# Designing a nanobody against a DUF2023 domain-containing protein

The target is a DUF2023 domain-containing protein from Methanosarcinaceae.

Target sequence: MRCIQLNKSTEKLLKRSLDGNMQVFMHHIYEFQKGLRDLILHTTHIRFLNDITATLQKKDIPYIIHPVGEKNINVFFGNEKCIRVINNIGNKKLSQYTDEEDFILGIMLGYDRLQQCERYIQRKNGSSKVEELIG

Starting nanobody, numbered sequentially rather than by an antibody scheme: QVQLVESGGGLVQPGGSLRLSCAASRSTDDILWTGWYRQAPGKERESVASHQRTGLINYADSVKGRFTISRDNAKNTVYLQMNSLKPEDTAVYYCTTYAIDDKELSWGQGTQVTVSS

The predicted pose of the binder on its target:
């Protein structure tokens, strides 16, 4: 239970927020099982890891966990081939992904392809400051 | 909160080998994720290898083919076998885990590995 006693309205909003994290997770599982997504990234507090992994294991859904700082996790789950790609990229911060790895991730997560292409070009331009004046 | 104790560090010549151990205070069956990280002076801590309860294993590109993570469930111990060591592998090596019902990652105190001719 919470350490702080709040008024009824505020307590209800906080409870919905906490339940919402697991509701988002369960909705993502539904999307994967319906074939709408091939890979999901769910970022949450590490205290949910046991419940999340037990659910994924029970449903026989491949997954991989990356710690994020001391108290959070990135849980990737979905198609076995996508999980193998994430595993090959390795346990590093998403901010440390190369431009190519970031692009691969965005495509696997089902983000808009043209938006991912634009993101890739922008990341490469940031790495090539000296060349930006040629045009 | 699981307690972790690393051992096996030391001074070794380039091309040599070391085996790091990480003894856990809980059964390895309760450990959902284990990682080896290292930190050289003045550098950020980086992941070296990880092992998940699902059987997935990952290695940093810089150590692939040279390092092997393994575990001995009877001894509640995770190992990092480091072969063909290079001066660039010099760092403090940390074992870290997340176990069932833990609220944060657990870290060992670290063990020094020095690769010098």
């Amino acid at each position: 239970m919470r350490c702080i006693q709040l008024n009824k309205s505020t307590e209800k909003l906080l409870k919905r927020s906490l339940d919402g994290n697991m509701q988002v997770f369960m909705h993502h599982i539904y999307e994967f099982q319906k074939g709408l997504r091939d890979l999901i990234l769910h970022t949450t507090h590490i205290r949910f890891l046991n419940d999340i992994t037990a659910t994924l294991q029970k449903k026989d859904i491949p997954y991989i966990i990356h710690p994020v700082g001391e108290k959070n996790i990135n849980v990737f789950f979905g198609n076995e081939k996508c999980i193998r790609v994430i595993n090959n990229i390795g346990n590093k911060k998403l901010s440390q992904y190369t431009d190519e790895e970031d692009f691969i991730l965005g495509i696997m997560l089902g983000y808009d392809r043209l938006q991912q292409c634009e993101r890739y070009i922008q990341r490469k331009n940031g790495s090539s400051k000296v060349e930006e004046l040629i045009g | 909160q699981v307690q972790l104790v690393e051992s096996g560090g030391g001074l070794v010549q380039p091309g040599g080998s070391l085996r790091l151990s990480c003894a856990a205070s809980r059964s390895t069956d309760d450990i959902l994720w284990t990682g080896w990280y290292r930190q050289a002076p003045g550098k950020e801590r980086e992941s070296v290898a990880s092992h998940q309860r699902t059987g997935l294993i990952n290695y940093a590109d810089s150590v692939k083919g040279r390092f092997t993570i393994s575990r001995d469930n009877a001894k509640n111990t995770v190992y990092l076998q480091m072969n063909s060591l290079k001066p660039e592998d010099t760092a403090v090596y940390y074992c870290t885990t997340y176990a069932i019902d833990d609220k944060e990652l657990s870290w060992g105190q670290g063990t020094q590995v020095t690769v010098s001719s």

Every structure and binding effect described here is computed, not measured.

## CDR1 and CDR3 around the target's Leu49 and Pro67

What does L32P do in the binder's CDR1? It is computed to be unfavorable against the starting design, which serves as the reference until another design improves on it. Proline rests against the target's Leu49 just as leucine does, so the contacts do not explain the result. Its ring may restrict the loop's backbone in an unhelpful way.

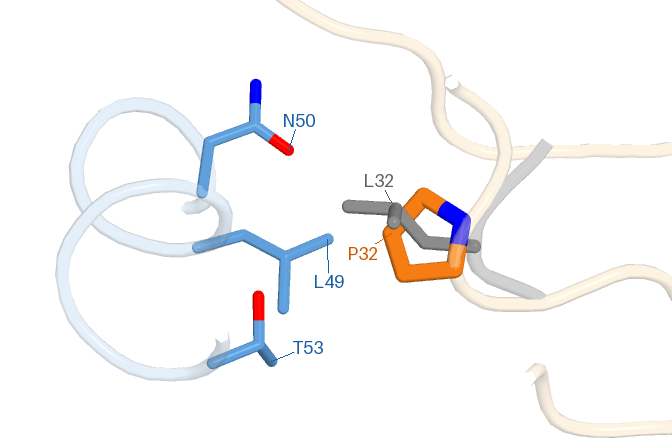
L32P, with the old side chain in gray, the new one in orange, and the target's Leu49, Asn50 and Thr53 in blue. These views use one predicted model apiece and draw its polar contacts as dashes; a bond that most other predictions lack is treated as absent in the text.

How does L105Y fare in CDR3? This replacement is computed to be unfavorable, so Leu105 stays. Leucine lies against the target's Pro67, and its backbone hydrogen-bonds to that of the target's Glu70. Tyrosine touches both residues but loses the bond. The binder's Trp33, Ser47 and Trp107 also lose hydrogen bonds to the target's Ile65, Asn91 and Glu70, respectively, and its Asp61 nears the like-charged target Glu101. The larger ring may shift the whole binder.

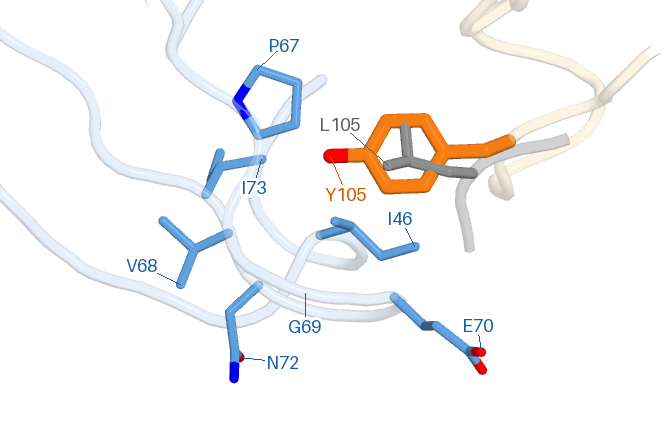
L105Y near the target's Ile46, Pro67 and Glu70.

What follows when Y98F removes a hydroxyl from CDR3? The design is computed to be favorable and becomes the reference. Tyrosine meets the target's Ile46 and Leu49, while phenylalanine also reaches Ile65, Pro67 and Ile73. This hydrophobic patch probably suits a side chain with no polar group to bury. Elsewhere, the binder's Ser47 gains a hydrogen bond to the backbone of the target's Asn91.

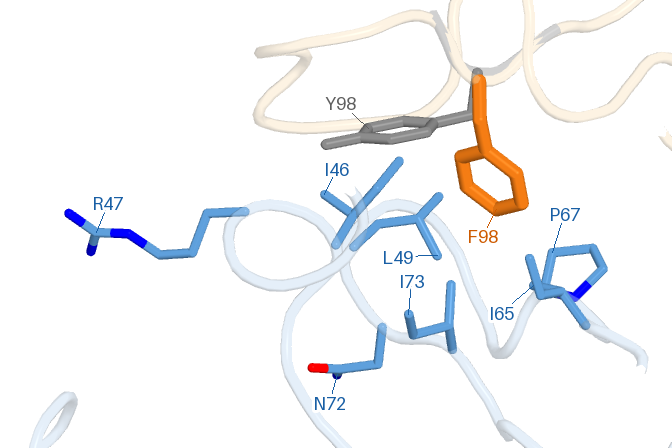
Y98F with the target's Ile46, Leu49, Ile65, Pro67 and Ile73.

With Phe98 in place, what does L105W do? Its computed effect is neutral, and leucine is retained. Tryptophan keeps contact with the target's Pro67 and adds Ile46, but gives up the backbone bond to Glu70. The binder's Leu32 parts from the target's Leu49, its Phe98 parts from Pro67, and its Ser47 loses the newly gained bond. The added hydrophobic contact may offset these losses.

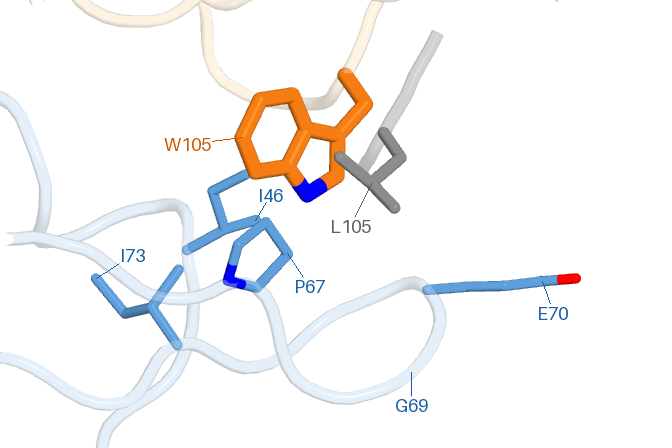
L105W beside the target's Ile46, Pro67 and Glu70.

How does a smaller ring in CDR1, W33F, compare? The computed outcome is essentially unchanged, and the reference keeps Trp33. Tryptophan covers the target's Ile65 and Pro67 and hydrogen-bonds to the Ile65 backbone. Phenylalanine has no side-chain donor and retains only the Pro67 contact, which suggests that the interactions with Ile65 add little at this position.

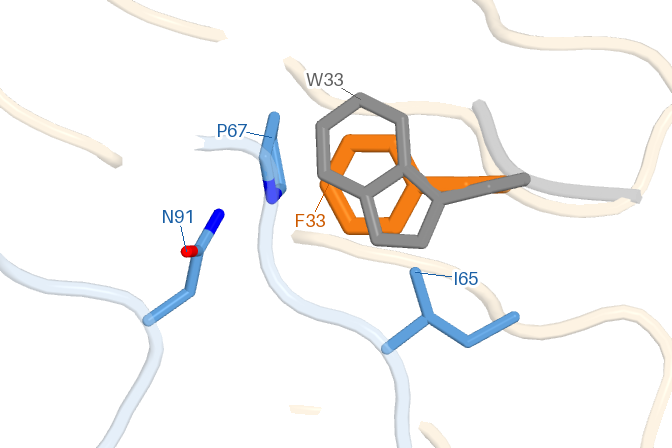
W33F with the target's Ile65, Pro67 and Asn91.

## CDR2 near the target's His66 and Asn87

What happens when N58E puts a negative charge in CDR2? The replacement is computed to be favorable and is carried forward alongside Phe98. Asparagine sits against the target's Asn87 and Gly90, with hydrogen bonds to Asn87 and the Asn91 backbone. Glutamate stays on Gly90 but bonds to the target's His66 instead, while the binder's Lys64 gains a bond to the backbone of the target's Asn88. The longer reach and strongly accepting carboxylate plausibly make a good match for histidine.

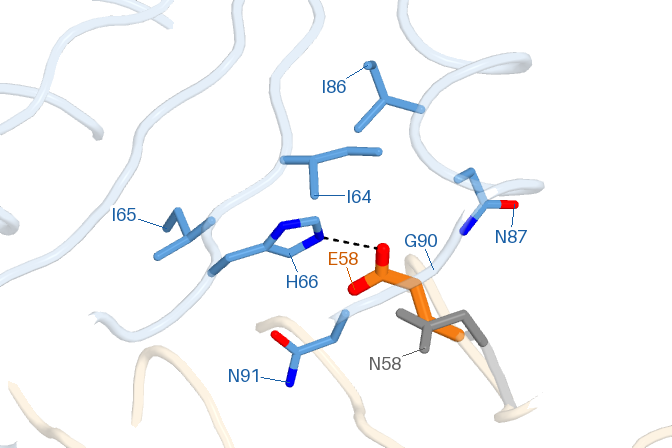
N58E among the target's His66, Asn87, Gly90 and Asn91.

## CDR3 around the target's Ile46

What comes of trading a ring for a short, branched side chain with F98V? This design is computed to be favorable, so the reference now carries Glu58 and Val98. Valine keeps the target's Ile46 and Leu49 but no longer reaches Ile65, Pro67 or Ile73. The binder's Leu105 gains contact with Ile46, and its Trp33 loses the bond to Ile65. Valine's own contacts do not explain the gain, though a compact side chain may let its neighbors settle more comfortably.

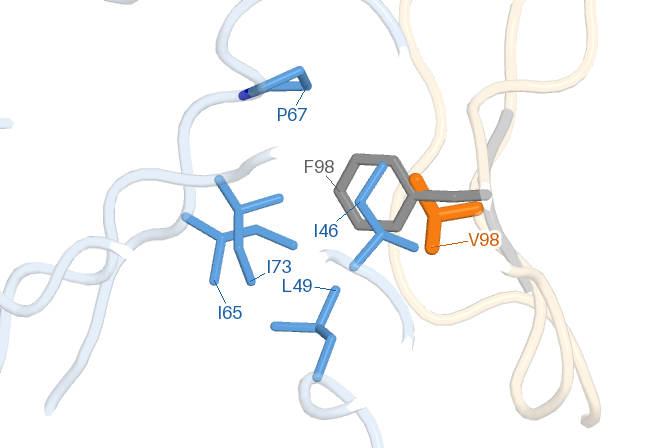
F98V with the target's Ile46, Leu49, Ile65, Pro67 and Ile73.

What is the effect of lengthening a CDR3 acid with D102E? It is computed to be neutral and is not adopted. Either side chain only grazes the target's Ile46 and Arg47, with no salt bridge to the arginine. The binder's Val98 picks up the target's Ile73, while its Trp107 stops resting against Glu70.

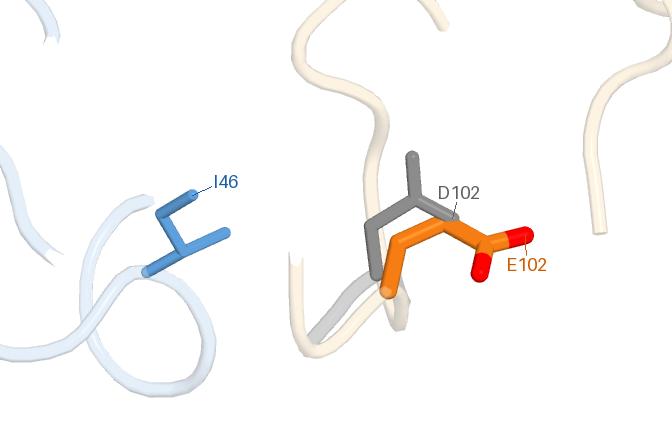
D102E near the target's Ile46.

## CDR2 and CDR3 along the target's Tyr63 to Asn72 stretch

How does the design respond to Q52W in CDR2? The replacement is computed to be strongly unfavorable, and Gln52 stays. Glutamine lies on the target's Ile64 and hydrogen-bonds to the Ile65 backbone. With tryptophan, the binder cannot be placed reliably, so its contacts are unknown. The indole may be too bulky to fit beside this strand.

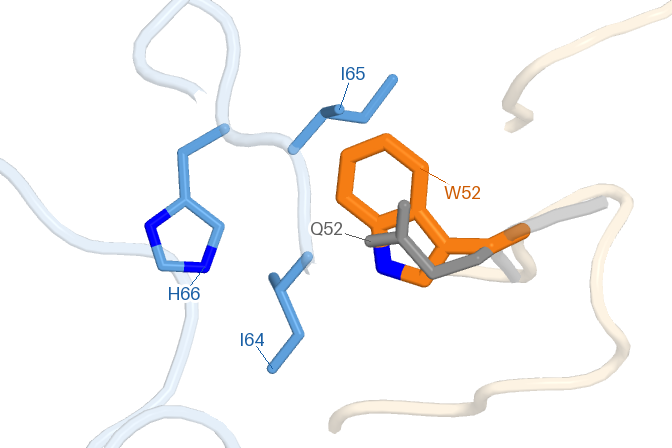
Q52W laid onto the earlier design's pose, with the target's Ile64, Ile65 and His66.

What does L105Y do now that the binder has Glu58 and Val98? Once more it is computed to be unfavorable, and leucine remains. Tyrosine keeps leucine's contacts with the target's Ile46, Pro67 and Glu70, adds Lys71, and bonds to the backbones of Val68 and Asn72. However, the backbone bond to Glu70 disappears, and the binder's Trp107 loses its hold on that residue. The neutral L105W also loses the backbone bond, so the Trp107 hydrogen bond, missing in both tyrosine designs, is a likelier explanation.

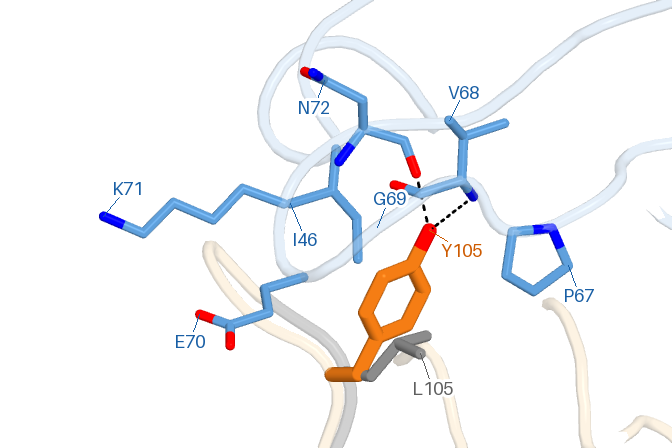
L105Y with the target's Ile46, Pro67, Val68, Glu70, Lys71 and Asn72.

Where does Q52H leave the design? It is computed to be about level with the reference, which keeps glutamine. Histidine preserves the contact with the target's Ile64 and the bond to the Ile65 backbone, and also leans on Ile65. The binder's Trp33 regains its own bond to that backbone, and its Thr54 touches the target's Gln57. A modest polar ring appears able to do glutamine's job.

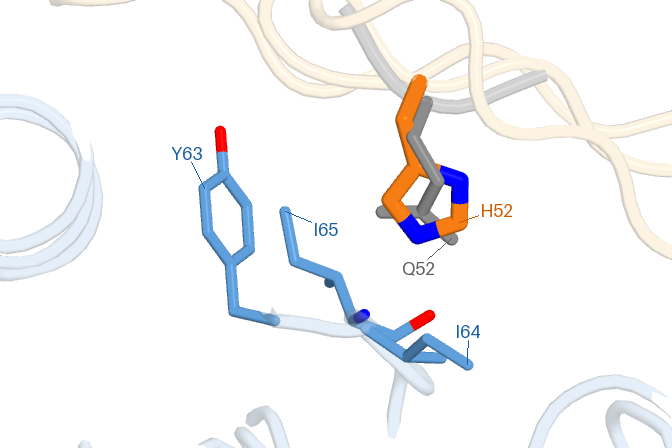
Q52H beside the target's Tyr63, Ile64 and Ile65.

## The target's Ile46 to Thr53 helix and the neighboring strand

What does stiffening CDR3 with I100P do? The replacement is computed to make little difference, and Ile100 is kept. Isoleucine and proline both touch the target's Asn50, a contact that apparently demands no particular shape.

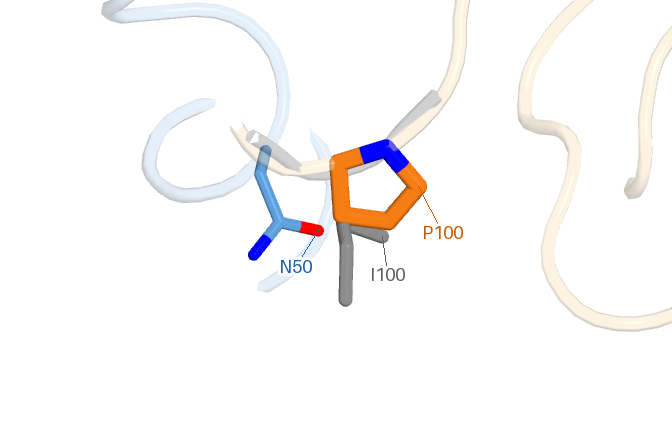
I100P next to the target's Asn50.

What happens when Q52E turns the CDR2 amide into an acid? The computed effect is strongly unfavorable, and the reference stands. Glutamate leaves the target's Ile64 and Ile65 to touch and hydrogen-bond with Tyr63. The binder's Tyr37 loses its bond to the target's Asn91, while its Thr54 and Ile100 lose contact with Tyr63 and Asn50, respectively. Unlike glutamine or histidine, charged glutamate cannot donate a hydrogen bond to a backbone carbonyl, which may be why the interface rearranges.

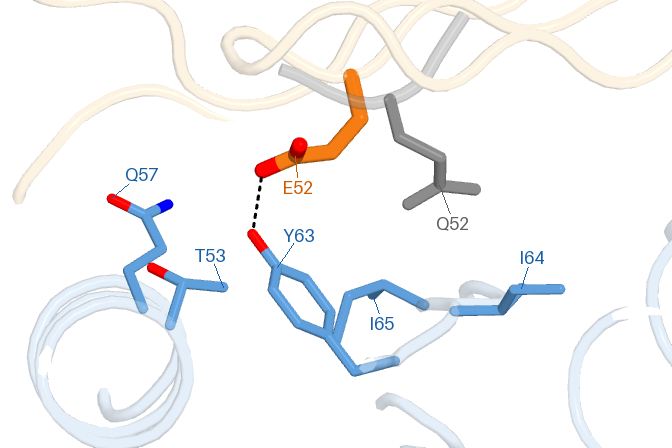
Q52E with the target's Tyr63, Ile64 and Ile65.

How does removing a CDR3 charge with D102N compare? This design is computed to be on a par with the reference, so Asp102 stays. Like aspartate, asparagine merely brushes the target's Ile46 and Arg47, suggesting that the charge contributes little.

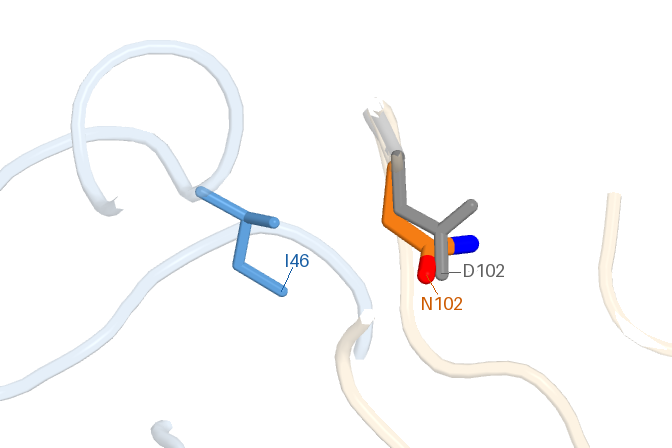
D102N near the target's Ile46.

What about a smaller, polar side chain in CDR3, I100T? No appreciable change is computed, and isoleucine remains. Threonine meets the target's Asn50 as isoleucine does, and its hydroxyl adds no hydrogen bond to the target.

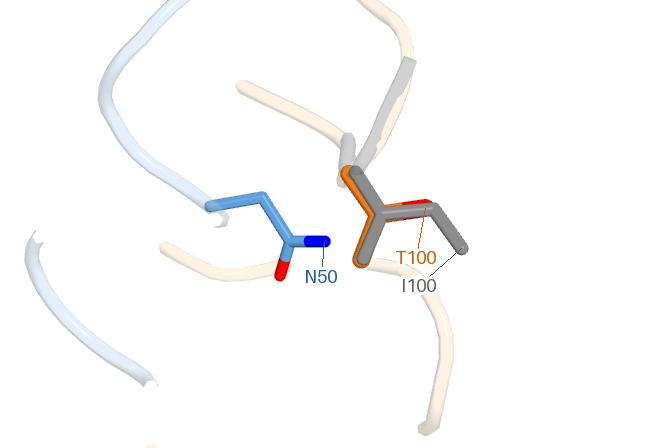
I100T next to the target's Asn50.

## CDR3 at the target's Glu70 loop

What results from placing an acid in CDR3 with L105D? It is computed to be strongly unfavorable, and Leu105 is retained. Leucine nestles against the target's Ile46, Pro67 and Glu70, with its backbone bonded to Glu70, whereas the aspartate design yields no trustworthy bound structure. A carboxylate here would probably sacrifice hydrophobic contact and be repelled by Glu70.

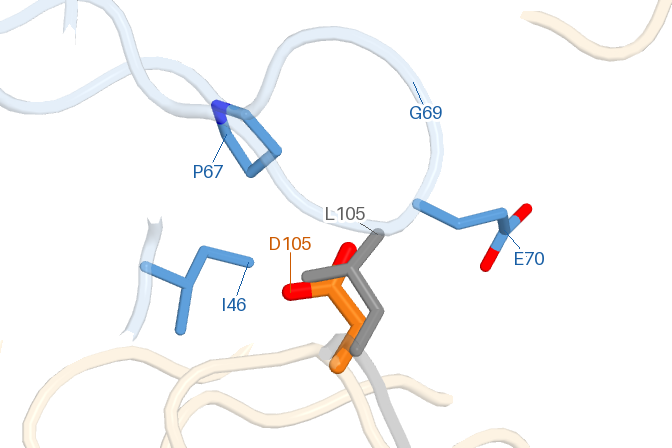
L105D laid onto the earlier design's pose, with the target's Ile46, Pro67, Gly69 and Glu70.

## The interface as a whole

The best design is N58E/Y98V, computed to be far more favorable than the starting nanobody.

Its sequence: QVQLVESGGGLVQPGGSLRLSCAASRSTDDILWTGWYRQAPGKERESVASHQRTGLIEYADSVKGRFTISRDNAKNTVYLQMNSLKPEDTAVYYCTTVAIDDKELSWGQGTQVTVSS

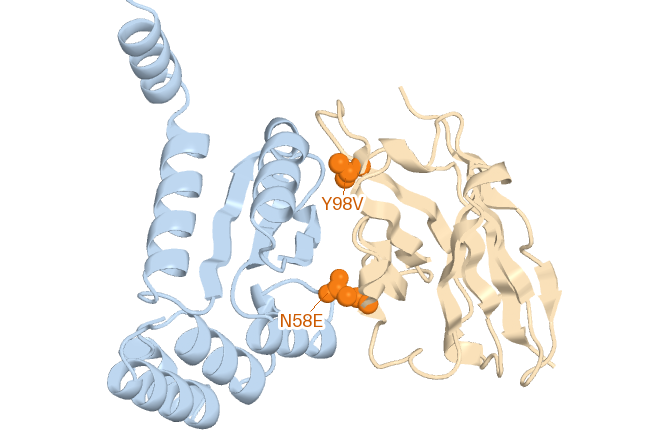
The whole final complex, with the target in pale blue, the binder in pale orange, and the side chains that differ from the start as orange spheres.

In CDR3, the predictions favor nonpolar side chains facing the target's Ile46, Leu49 and Pro67. Binder position 98 does best with compact valine, followed by phenylalanine and then tyrosine. Position 105 suits leucine and tolerates tryptophan, both of which preserve the hydrogen bond from the binder's Trp107 to the target's Glu70.

In CDR2, they favor a moderately sized hydrogen-bond donor at position 52, glutamine or histidine, directed at the target's Ile65 backbone, and glutamate at position 58 to reach the target's His66. The binder's framework also takes part in the modelled interface, although no replacement tests it: Tyr37 and Ser47 bond to the target's Asn91, and Glu44 forms a salt bridge with its Lys93.

Binder positions 33, 100 and 102 accept the replacements tried with no clear gain. The predictions argue against proline at 32 and tyrosine at 105, and most strongly against tryptophan or glutamate at 52 and aspartate at 105.